The target is a bacterial integrase, possibly a single domain of it: MLTSKDISDAKKRLNKPEGHHEHDDCIRIAYEWLDAQTITKSIGSRQYALKHMIERWAGRYVSQSDVEVAAELHPCIRGKYPFFNISSRLTEPSTTRLEAIGQAMTHHNRESHQTKDYSRHEDTAR

The starting binder was a nanobody, numbered here sequentially along its chain: QVQLVESGGGLVQAEGSLRLSCLVSGDLFSLSNLGWYRQAPGKQREFVARITASGSTEYADSVRGRFTISKDNSKKTLYLQMGSLQPEDTAVYYCRLLSDDDYWGQGTQVTVSS

Predicted starting complex, target first:
């Protein structure tokens, strides 16, 4: 679990003037989503609606700034939103990643989540 | 080309311990999700444990608290420390490397006698 201190330090390193971070759990959610992805050597050139996919998966509004802070905290992620070194074959994260994150599933975004938007699925490993 | 070579299996008495190793060739080790799976006779292969590129771990409920997954990026080696082994843990254990492609080892037999 990312600590509040780790998150605060990362926000400072990014020096974002519009750091609209409603709750540290939004950053934890984004981190867990990114951690489920296959890491690639090169930064991809495809543009995804990353924040929207993340917030739909987790049932909680997540800002672009939350994703940027999570990417900064992740030891293997490189790039600048929305272009990161993650595979275009997106992996749907297991909802078990959200079990310790109190703000997950507190908004209605989950109703828009579609498993068909992902090429891979952690829960099935198939 | 990626090759996965498992070792450390064998015969052990109940309540015993074993450490499995999986040596991975190539340059994908540190970037990939890595895992251990097992297959007992007459059953489907089942998830045991995984470790992500960042080091985050997850365990099957049946092994949580008894098994520990770990890795050493410098040695390109994935480990499974198995403690408090029971006869129900008897299976062929497979390591897996998941990148854009899916790679499996040949399997190593673990047999737990009562």
């Amino acid at each position: 679990m990312l600590t509040s201190k780790d998150i605060s330090d990362a926000k400072k390193r990014l020096n974002k003037p519009e750091g609209h971070h409603e709750h540290d759990d939004c950053i934890r959610i984004a981190y867990e989503w990114l951690d489920a992805q296959t890491i690639t050597k090169s930064i991809g050139s495809r543009q995804y609606a990353l924040k929207h996919m993340i917030e739909r998966w987790a049932g909680r509004y997540v800002s672009q700034s939350d994703v940027e802070v999570a990417a900064e905290l992740h030891p293997c992620i490189r790039g600048k939103y929305p272009f990161f070194n993650i595979s275009s074959r997106l992996t749907e994260p297991s909802t078990t990643r959200l079990e310790a994150i109190g703000q997950a599933m507190t908004h209605h975004n989950r109703e828009s989540h579609q498993t068909k938007d992902y090429s891979r699925h952690e829960d099935t490993a198939r | 080309q990626v090759q996965l070579v498992e070792s450390g299996g064998g015969l052990v008495q109940a309540e015993g311990s074993l450490r499995l190793s999986c040596l991975v060739s190539g340059d994908l080790f540190s970037l990939s999700n890595l895992g251990w799976y097992r297959q007992a006779p007459g059953k489907q292969r089942e998830f045991v444990a995984r470790i992500t590129a960042s080091g985050s771990t997850e365990y099957a409920d049946s092994v949580r608290g008894r098994f520990t997954i770990s890795k050493d990026n410098s040695k390109k080696t994935l480990y499974l420390q198995m403690g408090s082994l029971q006869p129900e843990d008897t299976a062929v254990y497979y390591c897996r490397l998941l990148s854009d492609d899916d790679y499996w080892g040949q399997g190593t037999q673990v047999t737990v006698s009562s």

All structures were computed, and every effect on binding is a judgement drawn from the modelled interface, not a measurement.

## Candidate 1: D100T

D100T was predicted to be strongly deleterious. In the parent, CDR3 residue D100 hydrogen-bonded to target S87 and, through backbone, to target R89 and R120. With threonine the complex could not be modelled reliably, suggesting that a short, branched, neutral side chain was a poor substitute for the carboxylate.

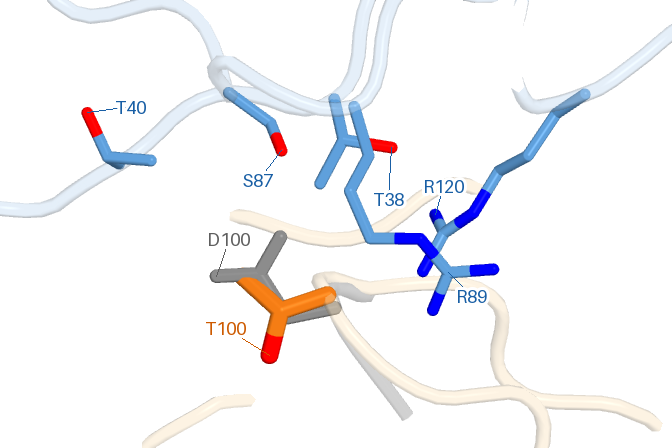
D100T near target S87, R89 and R120, with the old side chain in gray, the new in orange and target residues in blue. The close-ups each come from a single predicted structure, whose polar contacts are dashed; the text goes by what most predictions agree on, which may be fewer bonds.

## Candidate 2: L31N and D101S

With L31N and D101S, predicted affinity decreased sharply. L31 in CDR1 had rested against target I39 and K41, while D101 in CDR3 only grazed target R120. No dependable binding mode remained. Making a greasy contact polar may have been costly, but the lost negative charge could also have mattered.

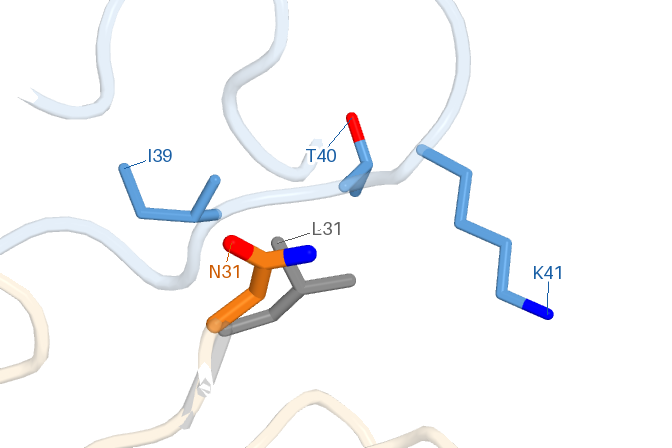
L31N laid onto the parent's pose, beside target I39, T40 and K41.

## Candidate 3: S54T

S54T came out far behind in the prediction. The parent's S54, in CDR2, hydrogen-bonded to target D35 and lay against P75. Threonine retains a hydroxyl, yet the binder's placement became uncertain; its extra methyl group may have hindered the geometry of that bond.

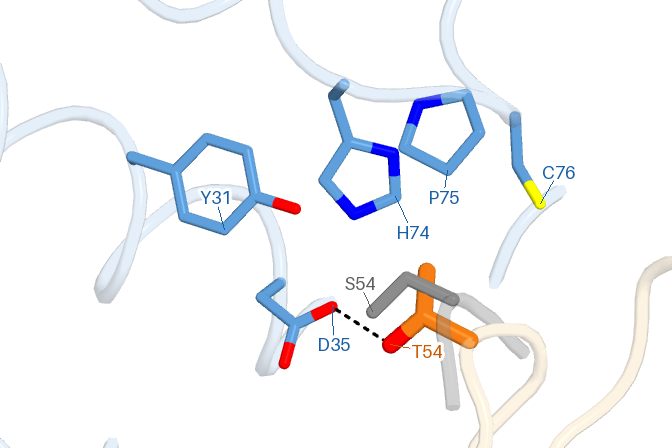
S54T with target D35, H74, P75 and C76.

## Candidate 4: S99T

S99T was predicted to be neutral. Both side chains allowed this CDR3 position a backbone hydrogen bond to target R120, which plausibly explains the tolerance. A bond from binder R96 to the backbone of target A125 disappeared without evident cost, and the parent was retained.

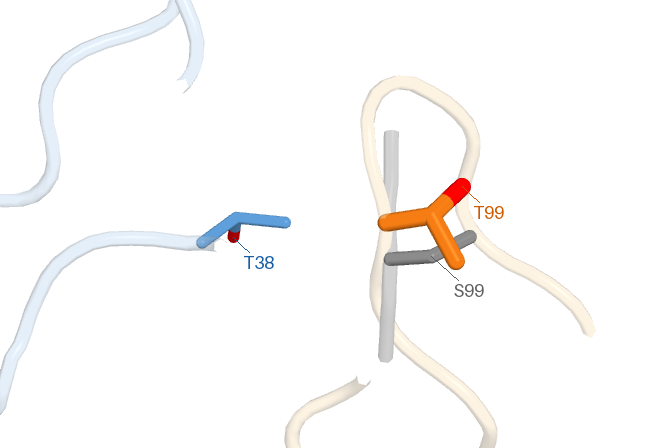
S99T beside target T38.

## Candidate 5: L31M

Predicted binding was essentially unchanged by L31M. Methionine preserved leucine's contacts with target I39 and K41 and also reached T40. A flexible hydrophobic residue of similar size apparently served equally well, and the edit was not kept.

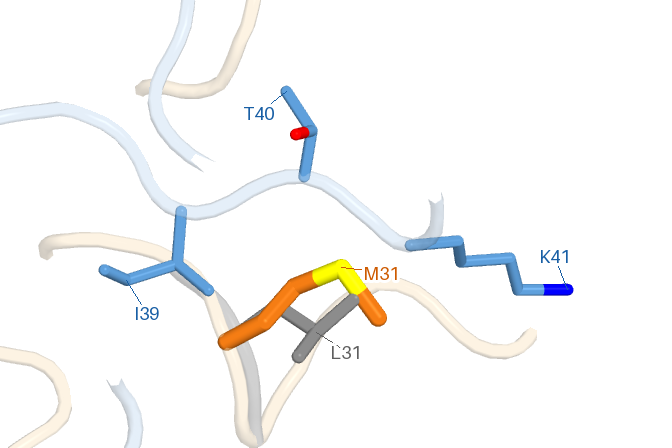
L31M against target I39, T40 and K41.

## Candidate 6: D27F and L31W

Together, D27F and L31W were expected to reduce affinity greatly. These CDR1 edits removed the salt bridge from D27 to target K41 and put a bulky ring where leucine had met target I39 and K41. The prediction gave no trustworthy complex, and lost charge could not be separated from added bulk.

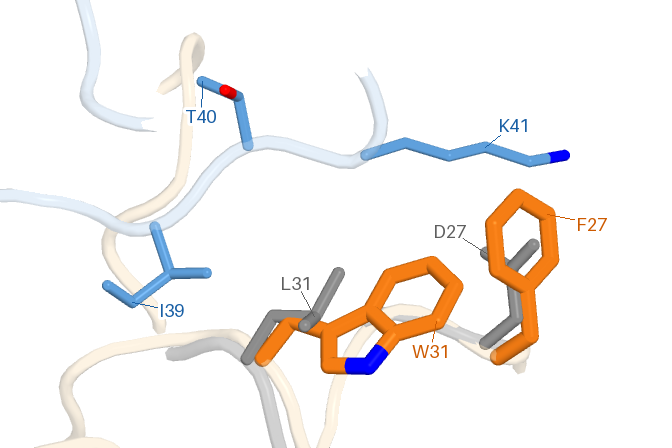
D27F and L31W near target I39, T40 and K41.

## Candidate 7: S54M

Predicted affinity fell steeply with S54M, and the binder found no well-defined position. Methionine cannot reproduce serine's hydrogen bond to target D35, and its hydrophobicity apparently offered no compensation beside target P75.

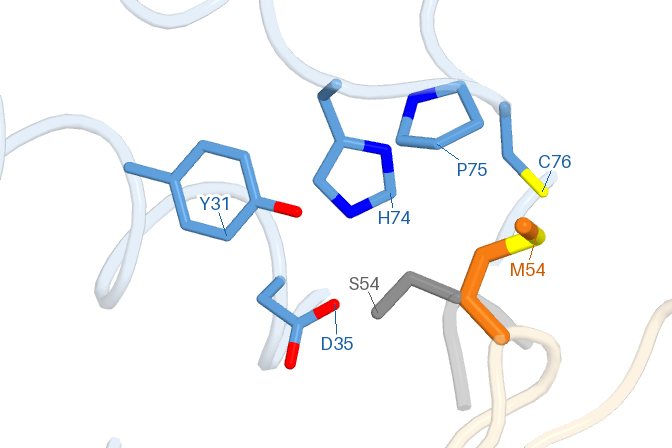
S54M with target D35, H74, P75 and C76.

## Candidate 8: N33G

N33G was predicted to be highly deleterious, leaving the docking uncertain. N33 in CDR1 had only brushed target A36 and Q37, so its contacts did not explain so large an effect. Glycine may have loosened the loop.

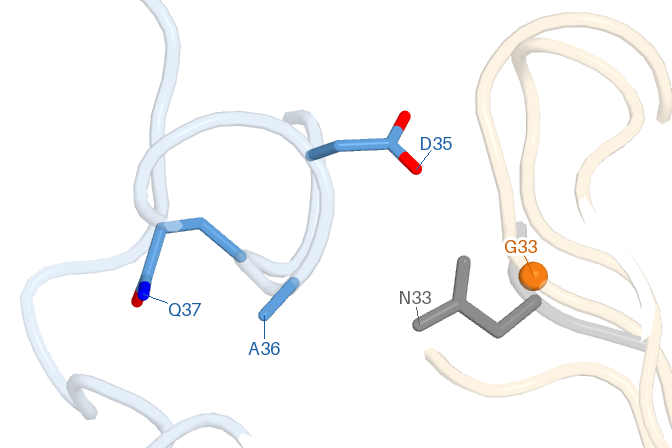
N33G beside target D35, A36 and Q37.

## Candidate 9: D100E

D100E was expected to enhance affinity. Glutamate kept the hydrogen bond to target S87 and the backbone bonds to R89 and R120, while adding contact with target T40. Set beside the threonine result, this suggested that the site favored a carboxylate and had use for a longer reach. This candidate became the parent.

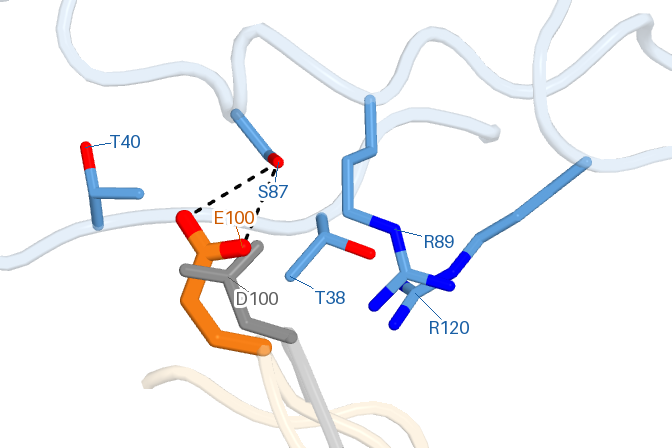
D100E among target T40, S87, R89 and R120.

## Candidate 10: A53R and S99V

The pairing of A53R with S99V fell far behind in the prediction, with no credible arrangement of the two proteins. A53 in CDR2 had sat against target C76, and S99 had made its backbone bond to target R120. Since position 99 had tolerated the similarly shaped threonine, crowding by arginine seemed the likelier cause, though neither edit was tried alone.

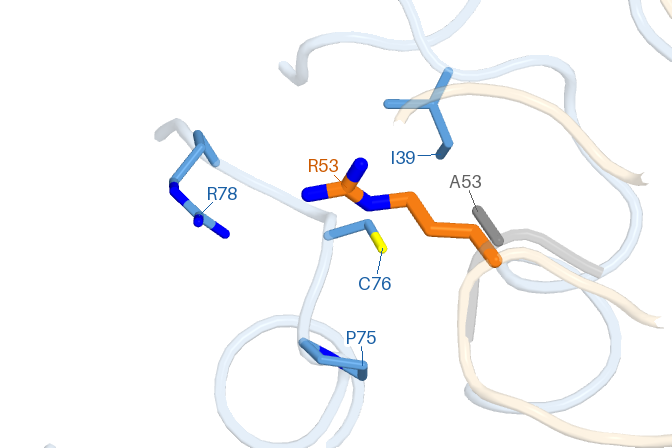
A53R laid onto the parent's pose, near target P75, C76 and R78.

## Candidate 11: S99A

S99A left predicted affinity about the same. The backbone bond to target R120 persisted without serine's hydroxyl, again indicating that the main chain did the work here. The parent stayed in place.

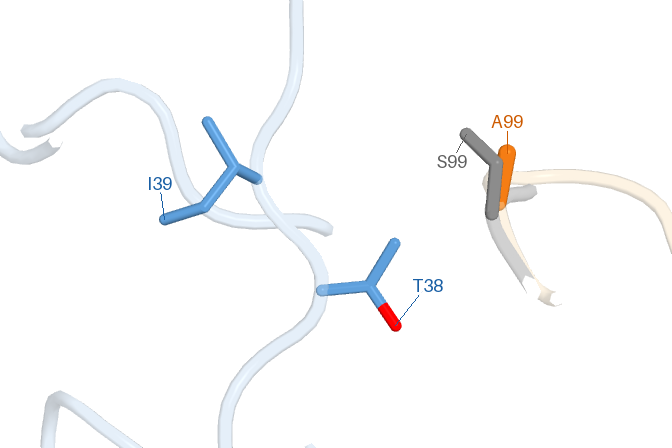
S99A beside target T38 and I39.

## Candidate 12: L98I and S99A

Predicted binding was greatly improved by L98I with S99A, and both edits were carried forward. In CDR3, I98 settled against target R120, which leucine had scarcely reached, while A99 kept the backbone bond. Elsewhere, binder N33 gained a hydrogen bond to the backbone of target Q37, framework F47 met target D123, and binder D101 formed a salt bridge with target R89. Binder Y37 and R96 lost their links to target R126 and A125, respectively.

Because S99A alone had been neutral, the gain pointed to L98I, possibly helped by its neighbor. Isoleucine branches closer to the backbone and may have reseated the loop.

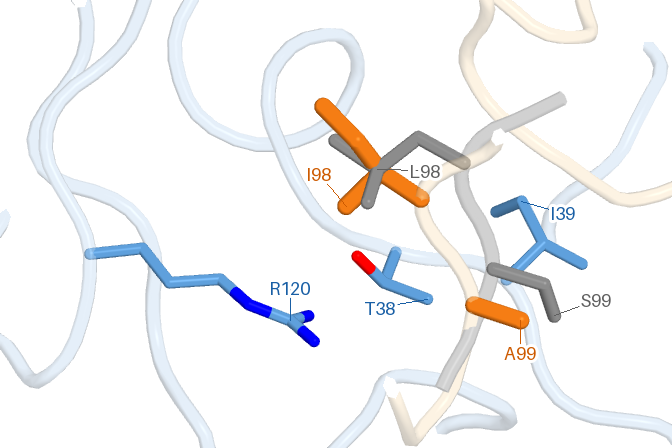
L98I and S99A near target T38, I39 and R120.

## Candidate 13: N33K

N33K was expected to reduce affinity severely. Lysine hydrogen-bonded to the backbone of target A36 instead of Q37. Binder F47 shifted from target D123 to R126, and CDR2 gained contacts with target H74 and C76, but the salt bridges from binder D101 and D102 to target R89 and R120 vanished. With glycine also disfavored, asparagine's modest size and neutral amide appeared well matched to this site.

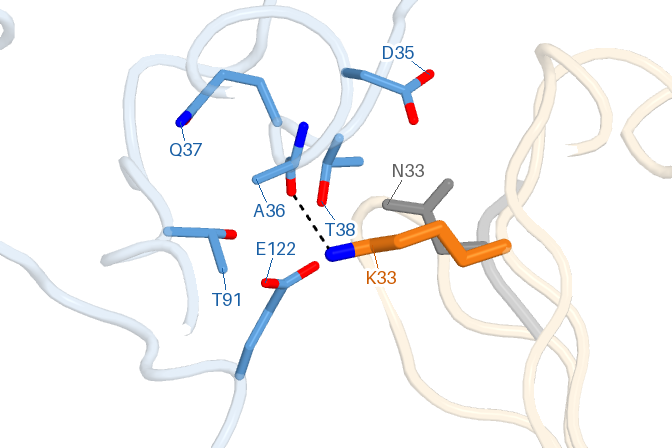
N33K near target A36, Q37 and T38.

## Candidate 14: R50Y

R50Y caused a large decrease in predicted affinity. Although close to the like charge of target R97, R50 in CDR2 had formed salt bridges with target E122 and D123. Tyrosine offered only a hydrogen bond and packing at E122. Binder S56 gained a bond to target D35, but the F47 contact with target D123 and the D101 bridge to target R89 were lost. Attraction to the acidic pair probably outweighed the nearby repulsion.

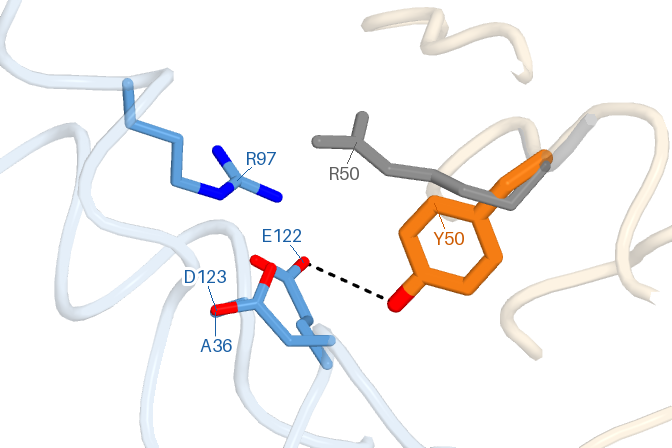
R50Y among target R97, E122 and D123.

## Candidate 15: E58G

E58G was predicted to be beneficial and entered the parent. E58 in CDR2 had made only marginal contact with target T96 and D123, and glycine made no lasting contact. No new interaction accounted for the gain, but removing a negative charge near target D123 may have eased repulsion.

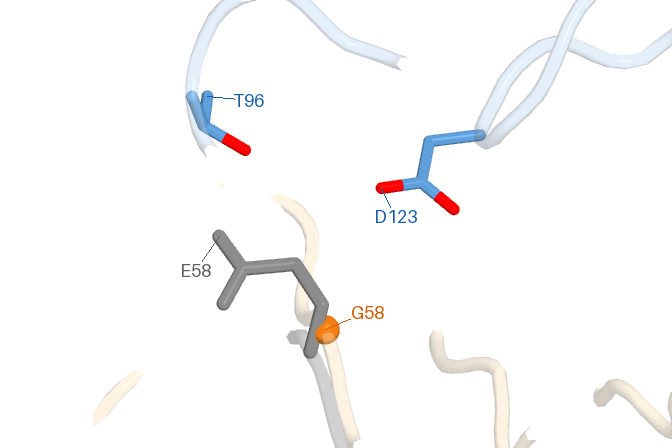
E58G near target T96 and D123.

## Candidate 16: R50G and S56D

Predicted binding was much reduced by R50G with S56D, and the pose became unreliable. Glycine eliminated the salt bridge to target E122, while aspartate placed a negative charge where serine had skimmed target D35 and R97. Either CDR2 edit could have been responsible, as both made the binder more negative beside acidic residues.

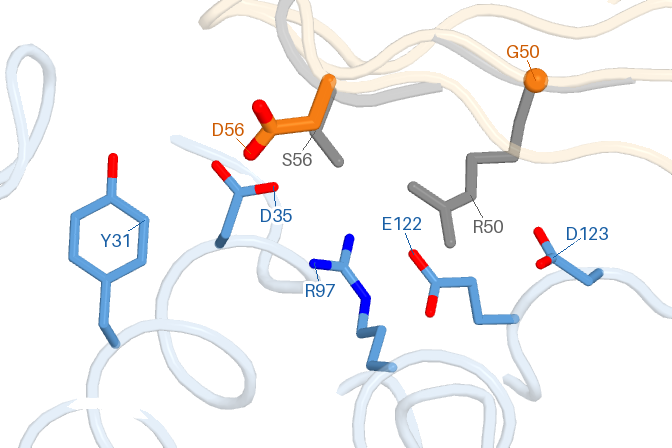
R50G and S56D laid onto the parent's pose, near target D35, R97, E122 and D123.

## Candidate 17: T52R and S54R

T52R with S54R was predicted to be severely deleterious. Both original CDR2 hydroxyls had hydrogen-bonded to target D35. Arginine might seem a natural partner for aspartate, but no convincing complex emerged, perhaps because the long side chains could not replace such close-range bonds.

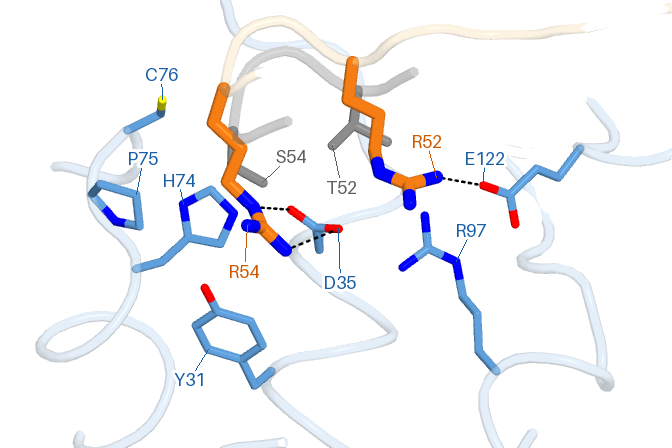
T52R and S54R around target D35, P75, R97 and E122.

## Candidate 18: T52R and D102Q

Combining T52R and D102Q was expected to reduce affinity. R52 still touched target D35 but lost threonine's hydrogen bond, and its new salt bridge to target E122 brought it near the positive R97. In CDR3, Q102 gave up aspartate's salt bridge to target R120. Gains elsewhere, including a bond from binder S56 to target D35, did not offset the combined cost.

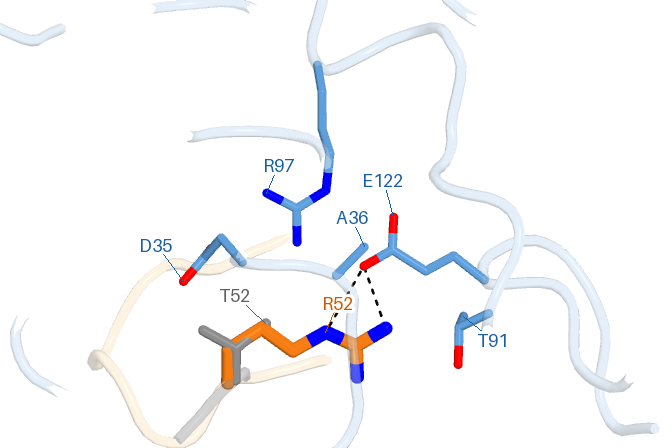
T52R among target D35, R97 and E122.

## Candidate 19: S54F and G58D

S54F with G58D came out behind in the prediction. Phenylalanine spread across target H74, P75 and C76, showing that a large residue could be modelled here, but forfeited the bond to target D35. D58 hydrogen-bonded to target T96 while restoring an acid at a position where removing one had helped. Binder R45 and R96 gained contacts with target A125, but the D101 bridge to target R89 was lost. Neither edit could be singled out.

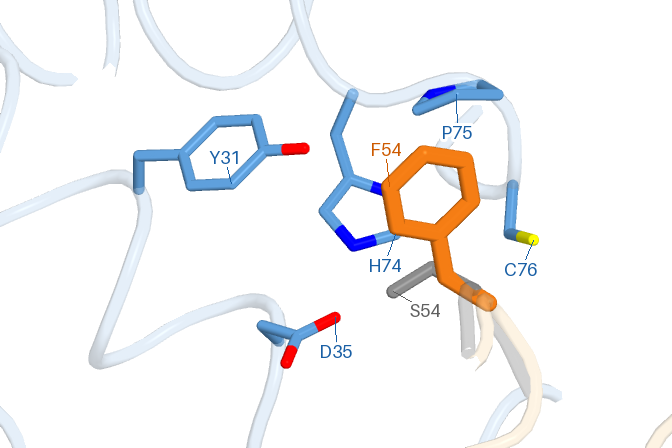
S54F against target H74, P75 and C76.

## The resulting design

The best design was candidate 15, carrying E58G, L98I, S99A and D100E. Its interface was modelled confidently, and it came out far ahead of the starting nanobody in the prediction.

Its sequence was: QVQLVESGGGLVQAEGSLRLSCLVSGDLFSLSNLGWYRQAPGKQREFVARITASGSTGYADSVRGRFTISKDNSKKTLYLQMGSLQPEDTAVYYCRLIAEDDYWGQGTQVTVSS

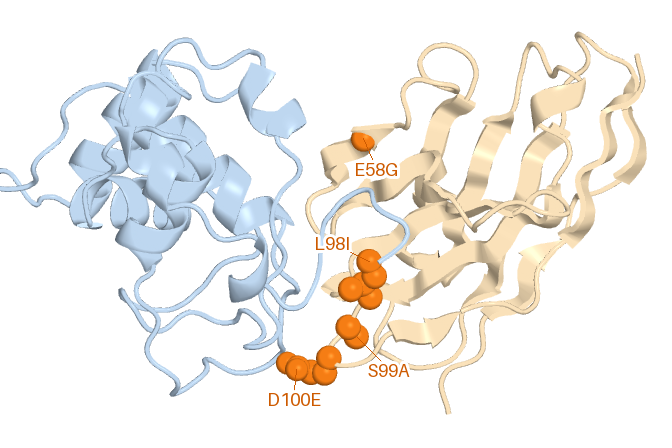
The final complex, with the target in pale blue, the binder in pale orange and side chains that differ from the start as orange spheres.

## What the predictions favored

Against target S87, R89 and R120, the predictions favored an acidic CDR3: glutamate at binder position 100 for hydrogen bonding, and aspartates at 101 and 102 for salt bridges. Isoleucine at 98 supplied packing against target R120, while position 99 worked through its backbone and accepted serine, threonine or alanine.

In CDR2, they favored the small hydroxyl residues T52 and S54 facing target D35, R50 paired with target E122, and glycine over an acid at 58. In CDR1, position 31 suited leucine or methionine against target K41, and position 33 suited asparagine beside the backbone of target Q37.

The changes to avoid were replacing binder N33, R50 or S54 and putting threonine at 100. Bulky residues at 31, 52 and 53 were also suspect, though tried only alongside other edits. Extra contacts did not raise predicted affinity when they came at the expense of the established hydrogen bonds and salt bridges.